# Mutating a nanobody against the toxin RelE

The target was the addiction module toxin RelE from Gammaproteobacteria: MRIITMQEKELIYKGDTEKKLESFPAEQREKFVADLVRLQYGLQPMMKTKSMQGLGKGVIEICKNGKPAYRVVYVIKDEKVYVLEAFVKTSNQTDSKHEKTIKQRYRDI

The starting nanobody, numbered sequentially along its chain, was: QVKLQESGGGLVQPGESLTLSCAVSVRNVSILEMGWYRQAPGKQREMVASIFSGNVPDYLDSVKGRFTVSRDNTKNTVKLQMNSLKPEDTAIYYCNAIFKQGKVYGFYWGQGTQVTVSS

Predicted complex (target, then binder):
């Protein structure tokens, strides 16, 4: 059997996003990692996504809904997958702090 | 080395069933996810079904209720049971796997197997 090799984009974790993702429960972490690997190989995420207009061109949020809900935000630029934010949504969090972080990390790429 | 070998494709009539099978040969790695993609002529390759070790499978909406993915972790095989096949299911079906070795992940395809549904 021959393995067909596709071009692989570099995966870059901005700030503390790798640490945040590693802190997710194993089941959720593995699903997000699989989607990030898909992105590296030019494929679409399997989990639901939301375009984050206003935070940067091409910024997309991968959503795992539930209680709690999980979010990973990325952008693809210059053959790289940048992870801009990773977080657990709780009843006491606001989207505005994560949006400020995403905007800052987007500007820094 | 990772090897993926698909089987079970063929020519069938609408409403019939097929079972695709894929054997994955690995050493010293863990398989995070196994699944199936398909590519019809003139279209982009799309995910059909995937399954993590011991988890509930995920499906493309248009095949949900008709297709069933299952995984045998002892034999490292993934199967796709395709029922109530329709002409729009005609495609090359590719087995895939996502592997983990330490902190490194890889993505591998098989060579594909043709499924043709025609009246």
């Amino acid at each position: 059997m021959r393995i067909i090799t596709m071009q692989e984009k570099e995966l870059i974790y901005k700030g503390d996003t790798e640490k945040k993702l590693e802190s997710f429960p194993a089941e959720q972490r593995e699903k997000f990692v699989a989607d990030l690997v898909r992105l590296q190989y030019g494929l679409q995420p399997m989990m639901k996504t939301k375009s984050m207009q206003g935070l940067g061109k091409g910024v997309i949020e991968i959503c795992k809904n539930g209680k709690p809900a999980y979010r990973v935000v990325y952008v693809i630029k210059d053959e790289k997958v940048y992870v801009l934010e990773a977080f657990v949504k709780t009843s006491n969090q606001t989207d505005s702090k994560h949006e400020k972080t995403i905007k800052q990390r987007y500007r820094d790429i | 080395q990772v090897k993926l070998q698909e089987s079970g494709g063929g020519l069938v009539q609408p409403g019939e069933s097929l079972t695709l099978s894929c054997a994955v040969s690995v050493r010293n790695v863990s398989i995070l996810e196994m699944g199936w993609y398909r590519q019809a002529p003139g279209k982009q390759r799309e995910m059909v079904a995937s399954i993590f070790s011991g988890n509930v499978p995920d499906y493309l909406d248009s095949v949900k209720g008709r297709f069933t993915v299952s995984r045998d972790n002892t034999k490292n095989t993934v199967k796709l049971q395709m029922n109530s096949l329709k002409p729009e299911d005609t495609a090359i079906y590719y087995c895939n796997a996502i592997f983990k070795q330490g902190k490194v992940y890889g993505f591998y395809w098989g060579q594909g197997t043709q499924v043709t549904v025609s009246s």

All structures and binding effects described here were computed, not measured.

## Step 1: L32V+I98P+F107L

For the L32V+I98P+F107L variant, predicted affinity fell sharply relative to the starting design. In CDR3, L107 kept the target's V37 and Y41 but lost L43, which the phenylalanine had reached. Elsewhere the contacts grew: V32 in CDR1 added the target's V33 and A34 to E30, and P98 added V37 to A34. The shorter reach at 107 or proline's constraint on the backbone may have outweighed those gains, but the effects could not be separated.

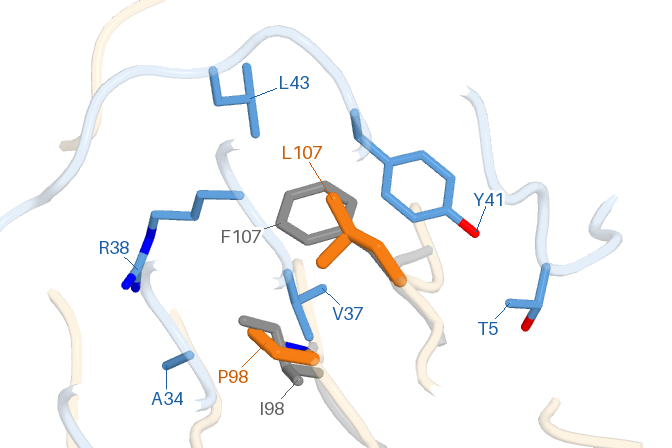
F107L and I98P near the target's A34, V37, Y41 and L43, with old side chains in gray, new ones in orange and target residues in blue. The close-ups each come from a single predicted structure, whose polar contacts are dashed; the description keeps to bonds found in a majority of the models.

## Step 2: S50T+N55H+I98N

Modelled affinity after S50T+N55H+I98N stood below that of the starting design. In CDR2, T50 lay against the target's M46 as serine had, and H55 found a new contact with E27. N98 met the target's V37 as well as A34, but placed a polar amide against those nonpolar side chains. Stripping water from an amide without supplying a hydrogen-bond partner is costly, which could explain the loss.

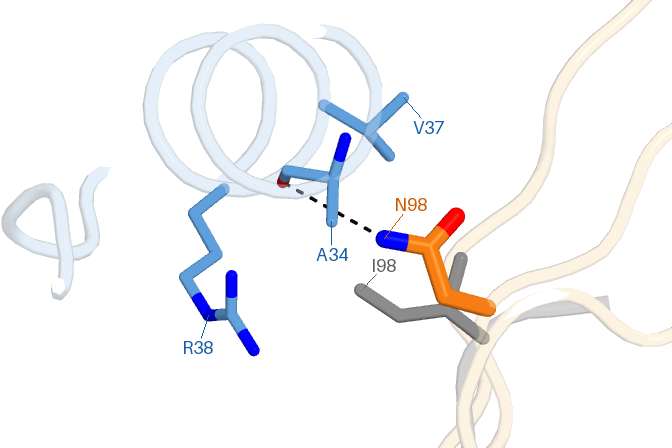
I98N beside the target's A34, V37 and R38.

## Step 3: L32Y+E33V+Y105L

As far as predicted binding went, L32Y+E33V+Y105L was detrimental. The nanobody's E33 had formed a salt bridge with the target's R38, whereas valine only grazed R38 and A34. L105 retained the tyrosine's contacts with the target's V33 and V37, and Y32 reached the target's V33 in addition to E30. The missing charge pair was a plausible cause, though it was not tested alone.

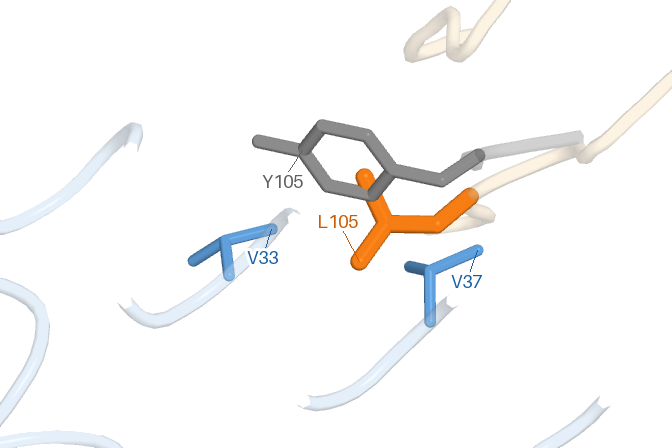
Y105L beside the target's V33 and V37.

## Step 4: F99A

In the F99A variant, the computed interaction with the target was strengthened, and this became the best design so far. Neither phenylalanine nor alanine at this CDR3 position made a lasting contact with RelE, so direct contacts did not explain the gain. Removing the ring may have let nearby residues settle differently: in models of this design, the nanobody's L32 lay against the target's E30, V33 and A34, and I98 against A34 and V37.

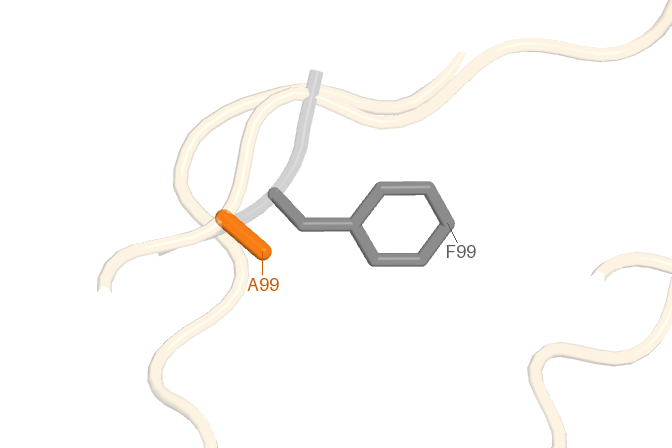
F99A, with no target residue close enough to be drawn.

## Step 5: G54S

The G54S variant was predicted to bind about as strongly as the F99A design it came from, and was not kept. Glycine had made no consistent contact, and serine merely brushed the target's E30, apparently too peripheral an addition to matter.

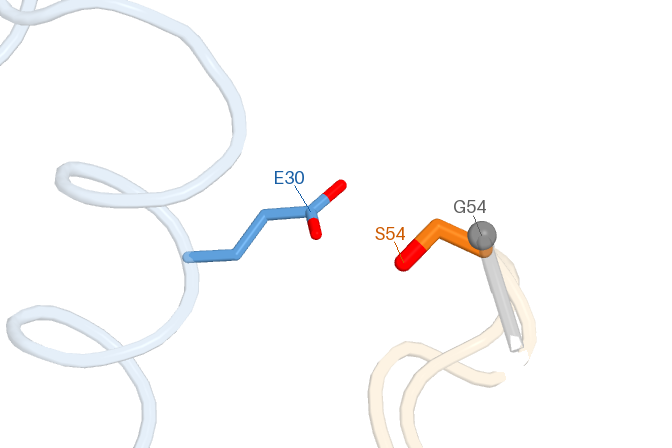
G54S near the target's E30.

## Step 6: F107M

The outcome of F107M was no real change in predicted binding, so phenylalanine stayed. Methionine covered the same target residues, V37, Y41 and L43, and also lay against R38. A long, flexible hydrophobic chain seemed able to stand in for the aromatic ring.

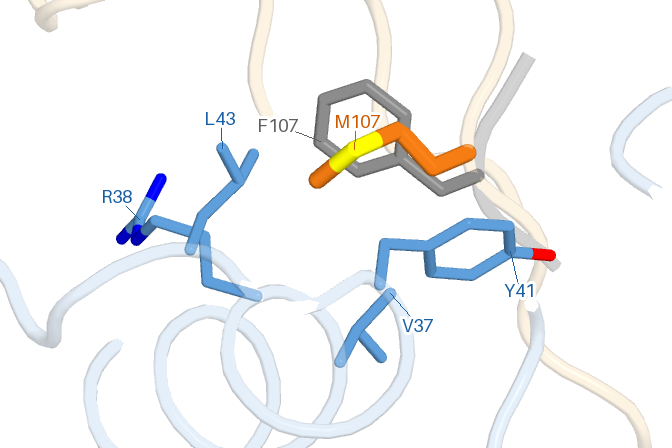
F107M among the target's V37, R38, Y41 and L43.

## Step 7: L32I+D58T+F107Y

For the L32I+D58T+F107Y variant, computed affinity fell relative to the best design so far. I32 and Y107 kept the partners of the residues they replaced, but T58 gave up the aspartate's contact with the target's M46. The nanobody's framework residues Y37 and W109 also came away from the target's L43. Looser packing along this target loop may have been the cost, though no single mutation could be blamed.

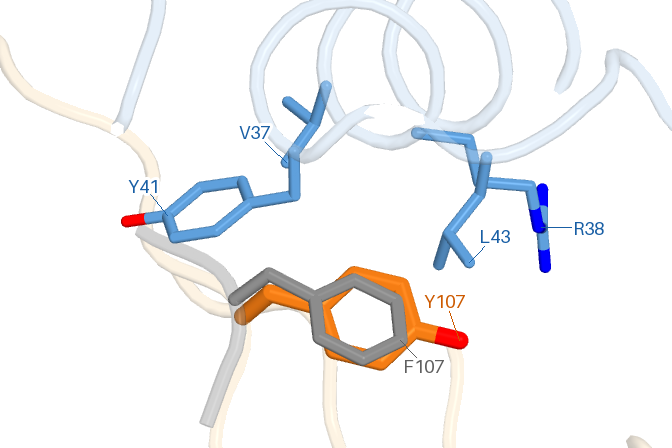
F107Y with the target's V37, R38, Y41 and L43.

## Step 8: L32M

Predicted affinity after L32M stood about level with that of the best design so far, and leucine was retained. Both side chains rested on the target's E30, V33 and A34. Methionine is similar to leucine in volume and is also hydrophobic, which probably let it fit the same face of the helix.

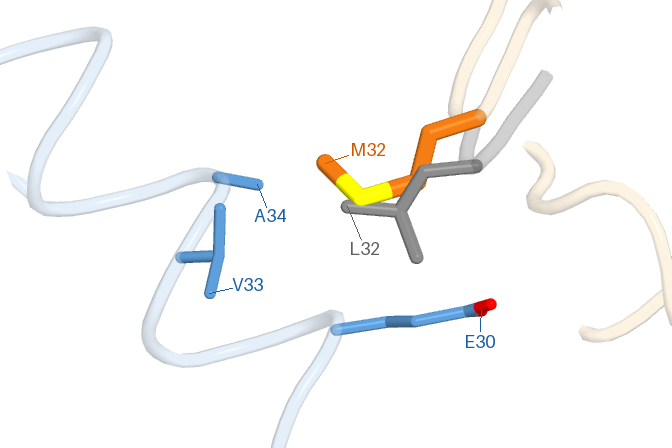
L32M beside the target's E30, V33 and A34.

## Step 9: F107D

For modelled binding to RelE, F107D was severely detrimental. Aspartate kept the target's Y41 but lost V37 and L43, the nanobody moved on the target, and its framework Y37 lost L43 too. Set against the tolerated methionine, this suggested that position 107 needed length and hydrophobicity. A short carboxylate offers neither and is expensive to bury.

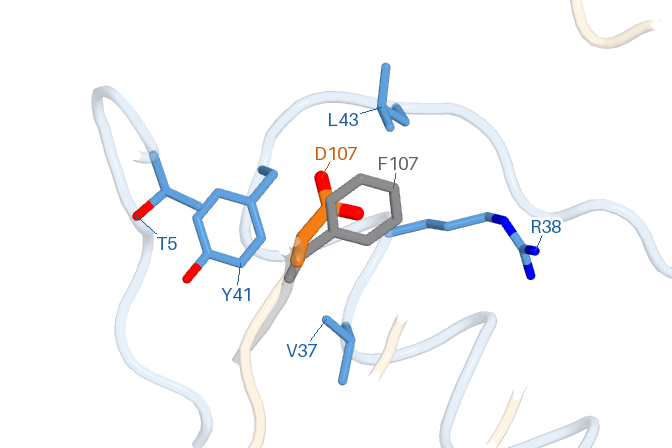
F107D near the target's V37, R38, Y41 and L43.

## Step 10: L32Y

In the L32Y variant, the predicted interaction was greatly weakened. Tyrosine held the target's E30 and V33 but not A34, and the nanobody sat differently. Distant contacts opened up: its Y37, D58 and F107 lost the target's L43, M46 and V37, respectively. New contacts, including a hydrogen bond from S53 to the target's E30, did not compensate. The ring was probably too bulky for the space leucine had filled, which may also have contributed in step 3.

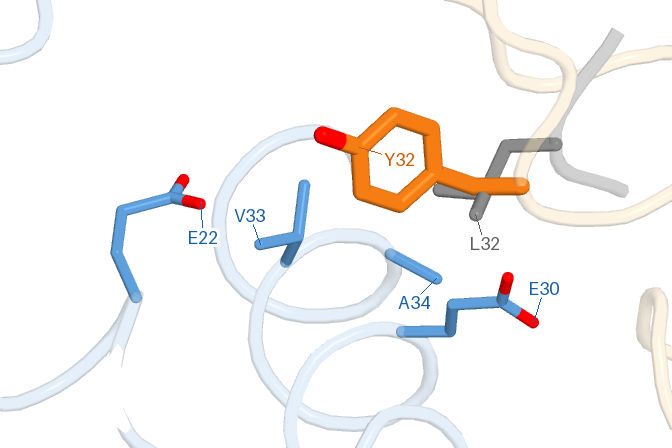
L32Y with the target's E22, E30, V33 and A34.

## Step 11: S53N+I98F+F107V

The S53N+I98F+F107V variant was expected to bind far less strongly than the best design so far. N53, like serine, only skimmed the target's E30. The larger F98 extended to the target's V33, while the smaller V107 lost L43. The nanobody shifted, its L32 leaving the target's V33 and A34 and its F52 leaving A34, although K100 gained a salt bridge to the target's E30. Crowding at 98 together with a gap at 107 was a reasonable reading.

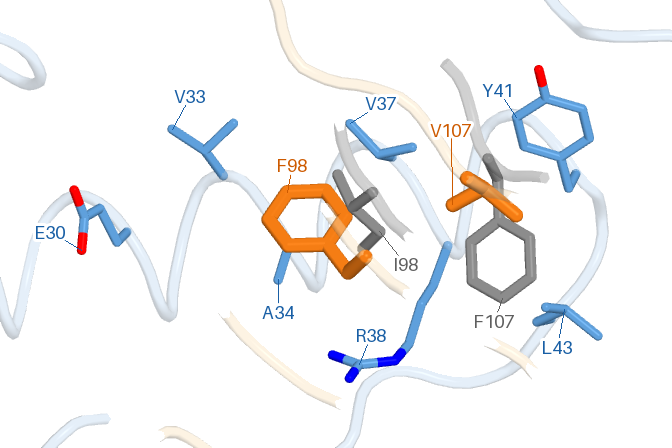
I98F and F107V with the target's V33, A34, V37, Y41 and L43.

## Step 12: L32G

The outcome of L32G was a loss of predicted binding. Where leucine had covered the target's E30, V33 and A34, glycine retained only a faint contact with E30. The nanobody repositioned, and its S53 hydrogen-bonded to that glutamate, apparently without making up for the missing packing. With tyrosine also disfavored and methionine tolerated, position 32 seemed to prefer a medium-sized hydrophobic residue.

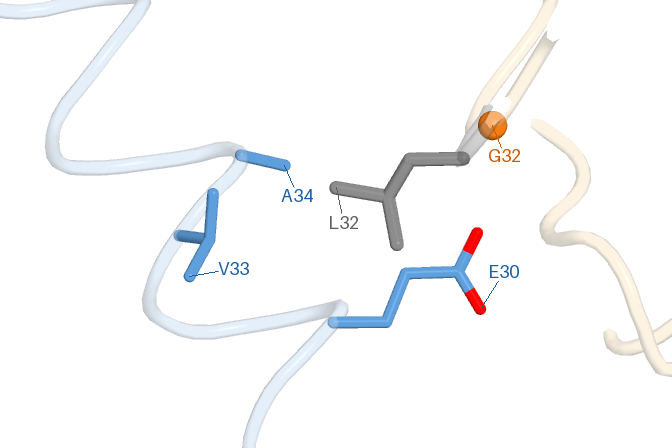
L32G near the target's E30, V33 and A34.

## Step 13: V56F+I98L+F107S

For the V56F+I98L+F107S variant, modelled affinity dropped steeply relative to the best design so far. F56 settled against the target's E27, which valine had only grazed. However, L98 lost the target's V37, S107 lost both V37 and L43, and D58 left the target's M46 as the binding geometry changed. Serine at 107 echoed the aspartate of step 9, making the uncovered hydrophobic patch a likely contributor.

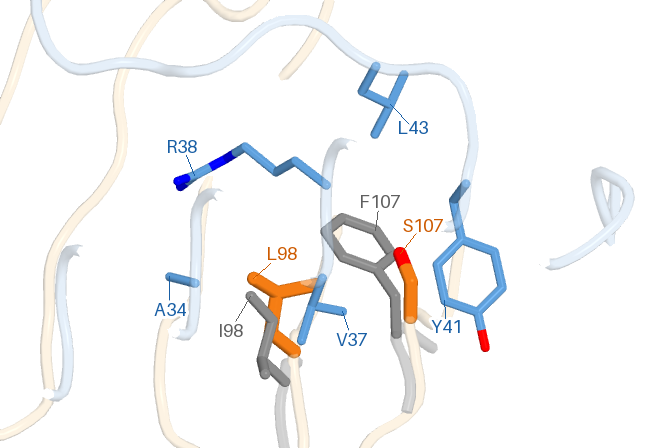
F107S and I98L with the target's A34, V37, R38, Y41 and L43.

## Step 14: F52Y+V56I+Y105E

Computed affinity after F52Y+V56I+Y105E stood far below that of the best design so far. F52 had lain across the target's E30, K31 and A34, but tyrosine kept only K31, and the nanobody's L32 also lost A34. I56 remained marginal, like valine. E105 still met the target's V33 and V37, now presenting a charge to nonpolar side chains. Either that mismatch or a poorly accommodated hydroxyl at 52 could have contributed.

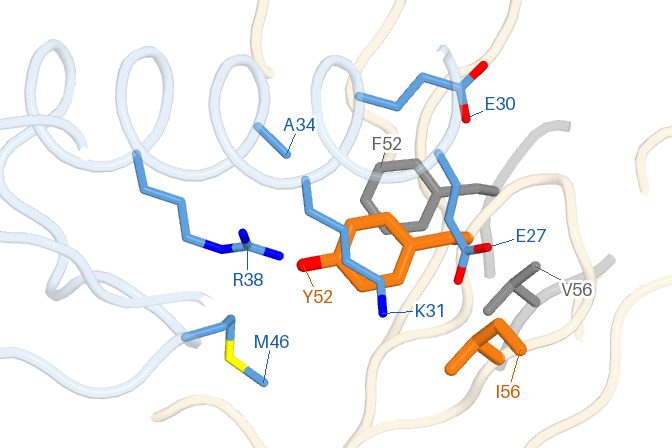
F52Y and V56I near the target's E27, E30, K31 and A34.

## Step 15: S53A+G106Y+F107M

As far as predicted binding went, S53A+G106Y+F107M was beneficial, and these mutations joined F99A in the best design so far. M107 kept the target's V37, Y41 and L43, added R38, and formed a backbone hydrogen bond to Y41. A53 gave up serine's slight contact with the target's E30, and Y106 only brushed Y41, where glycine had brushed V37 as well. The nanobody shifted, and its D58 left the target's M46.

F107M alone had been neutral and had lacked that hydrogen bond. The combination may therefore have seated the CDR3 backbone more favorably, but the gain could not be assigned to any one mutation.

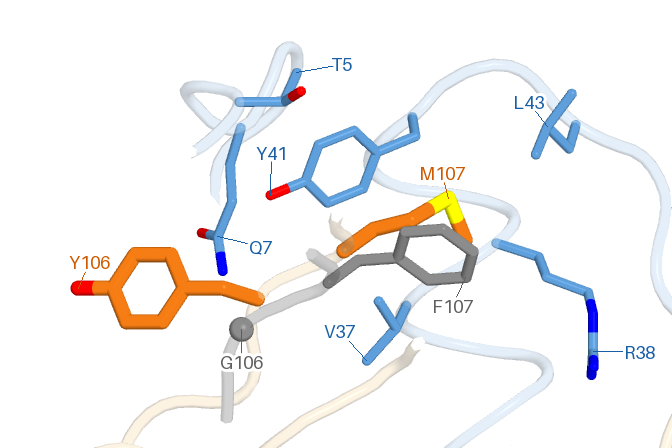
F107M and G106Y with the target's V37, R38, Y41 and L43.

## Step 16: V104K+Y105E+Y108I

In the V104K+Y105E+Y108I variant, the modelled interaction was weakened relative to the new best design. K104 gained only a glancing contact with the target's E8, without a salt bridge. E105 kept the target's V33 but lost V37, and I108 lost the contact tyrosine had made with the target's I4. The nanobody's L32 also came off the helix. Glutamate at 105 was again suspect, although it was never tested alone.

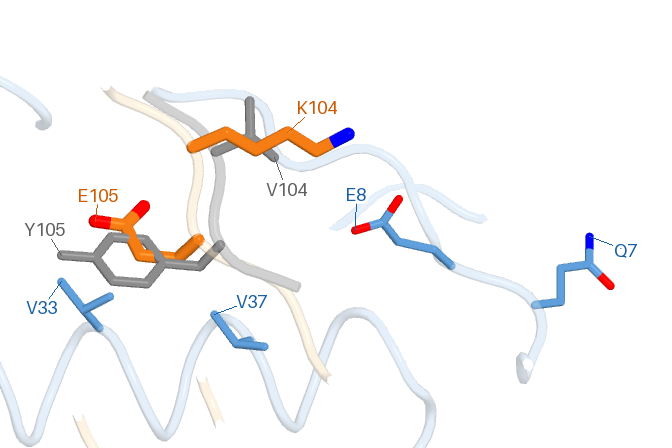
Y105E and V104K near the target's Q7, E8, V33 and V37.

## Step 17: V104T

The V104T variant was predicted to bind about as strongly as the best design so far, and valine stayed. Neither residue engaged the target consistently, so exchanging a methyl for a hydroxyl presumably left the interface undisturbed.

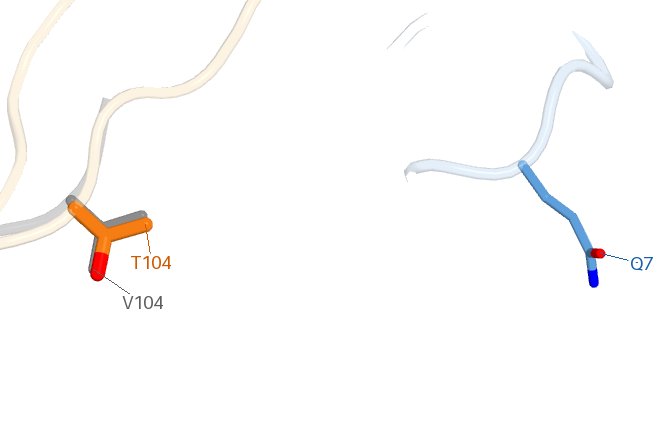
V104T near the target's Q7.

## The final design: S53A+F99A+G106Y+F107M

The best design overall carried S53A+F99A+G106Y+F107M. Its interface was modelled with confidence, and its predicted binding was far better than that of the starting nanobody.

Its sequence was: QVKLQESGGGLVQPGESLTLSCAVSVRNVSILEMGWYRQAPGKQREMVASIFAGNVPDYLDSVKGRFTVSRDNTKNTVKLQMNSLKPEDTAIYYCNAIAKQGKVYYMYWGQGTQVTVSS

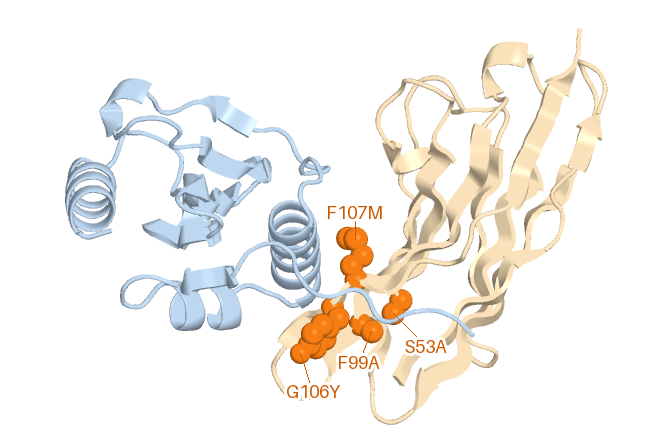
The whole final complex, with RelE in pale blue, the nanobody in pale orange and the side chains that differ from the start as orange spheres.

## What RelE wants from a binder

The predictions favored hydrophobic coverage of the target's helix at V33, A34, V37 and Y41, continuing onto L43 and M46 in the following loop. The clearest evidence came from nanobody positions 32 and 107. Position 32 suited leucine or methionine, with tyrosine apparently too large and glycine too small. Position 107 suited phenylalanine or methionine, which spanned the target's V37, Y41 and L43. Every variant whose residue 107 fell short of L43 fared much worse, though only aspartate was tested alone.

With less certainty, since they were changed only in combinations, the predictions favored keeping the nanobody's F52, I98 and Y105 against the helix, Y108 on the target's I4, and E33 paired with the target's R38. The framework completed the interface, with Y37 hydrogen-bonded to the target's R38, Y37 and W109 against its L43, and M47 against its M46. Away from direct contact, alanine was preferred to phenylalanine at 99.

The models argued against putting charged or small polar side chains on the hydrophobic patch, and against giving up that packing for polar contacts with the target's E30, which repeatedly appeared in variants predicted to bind less well.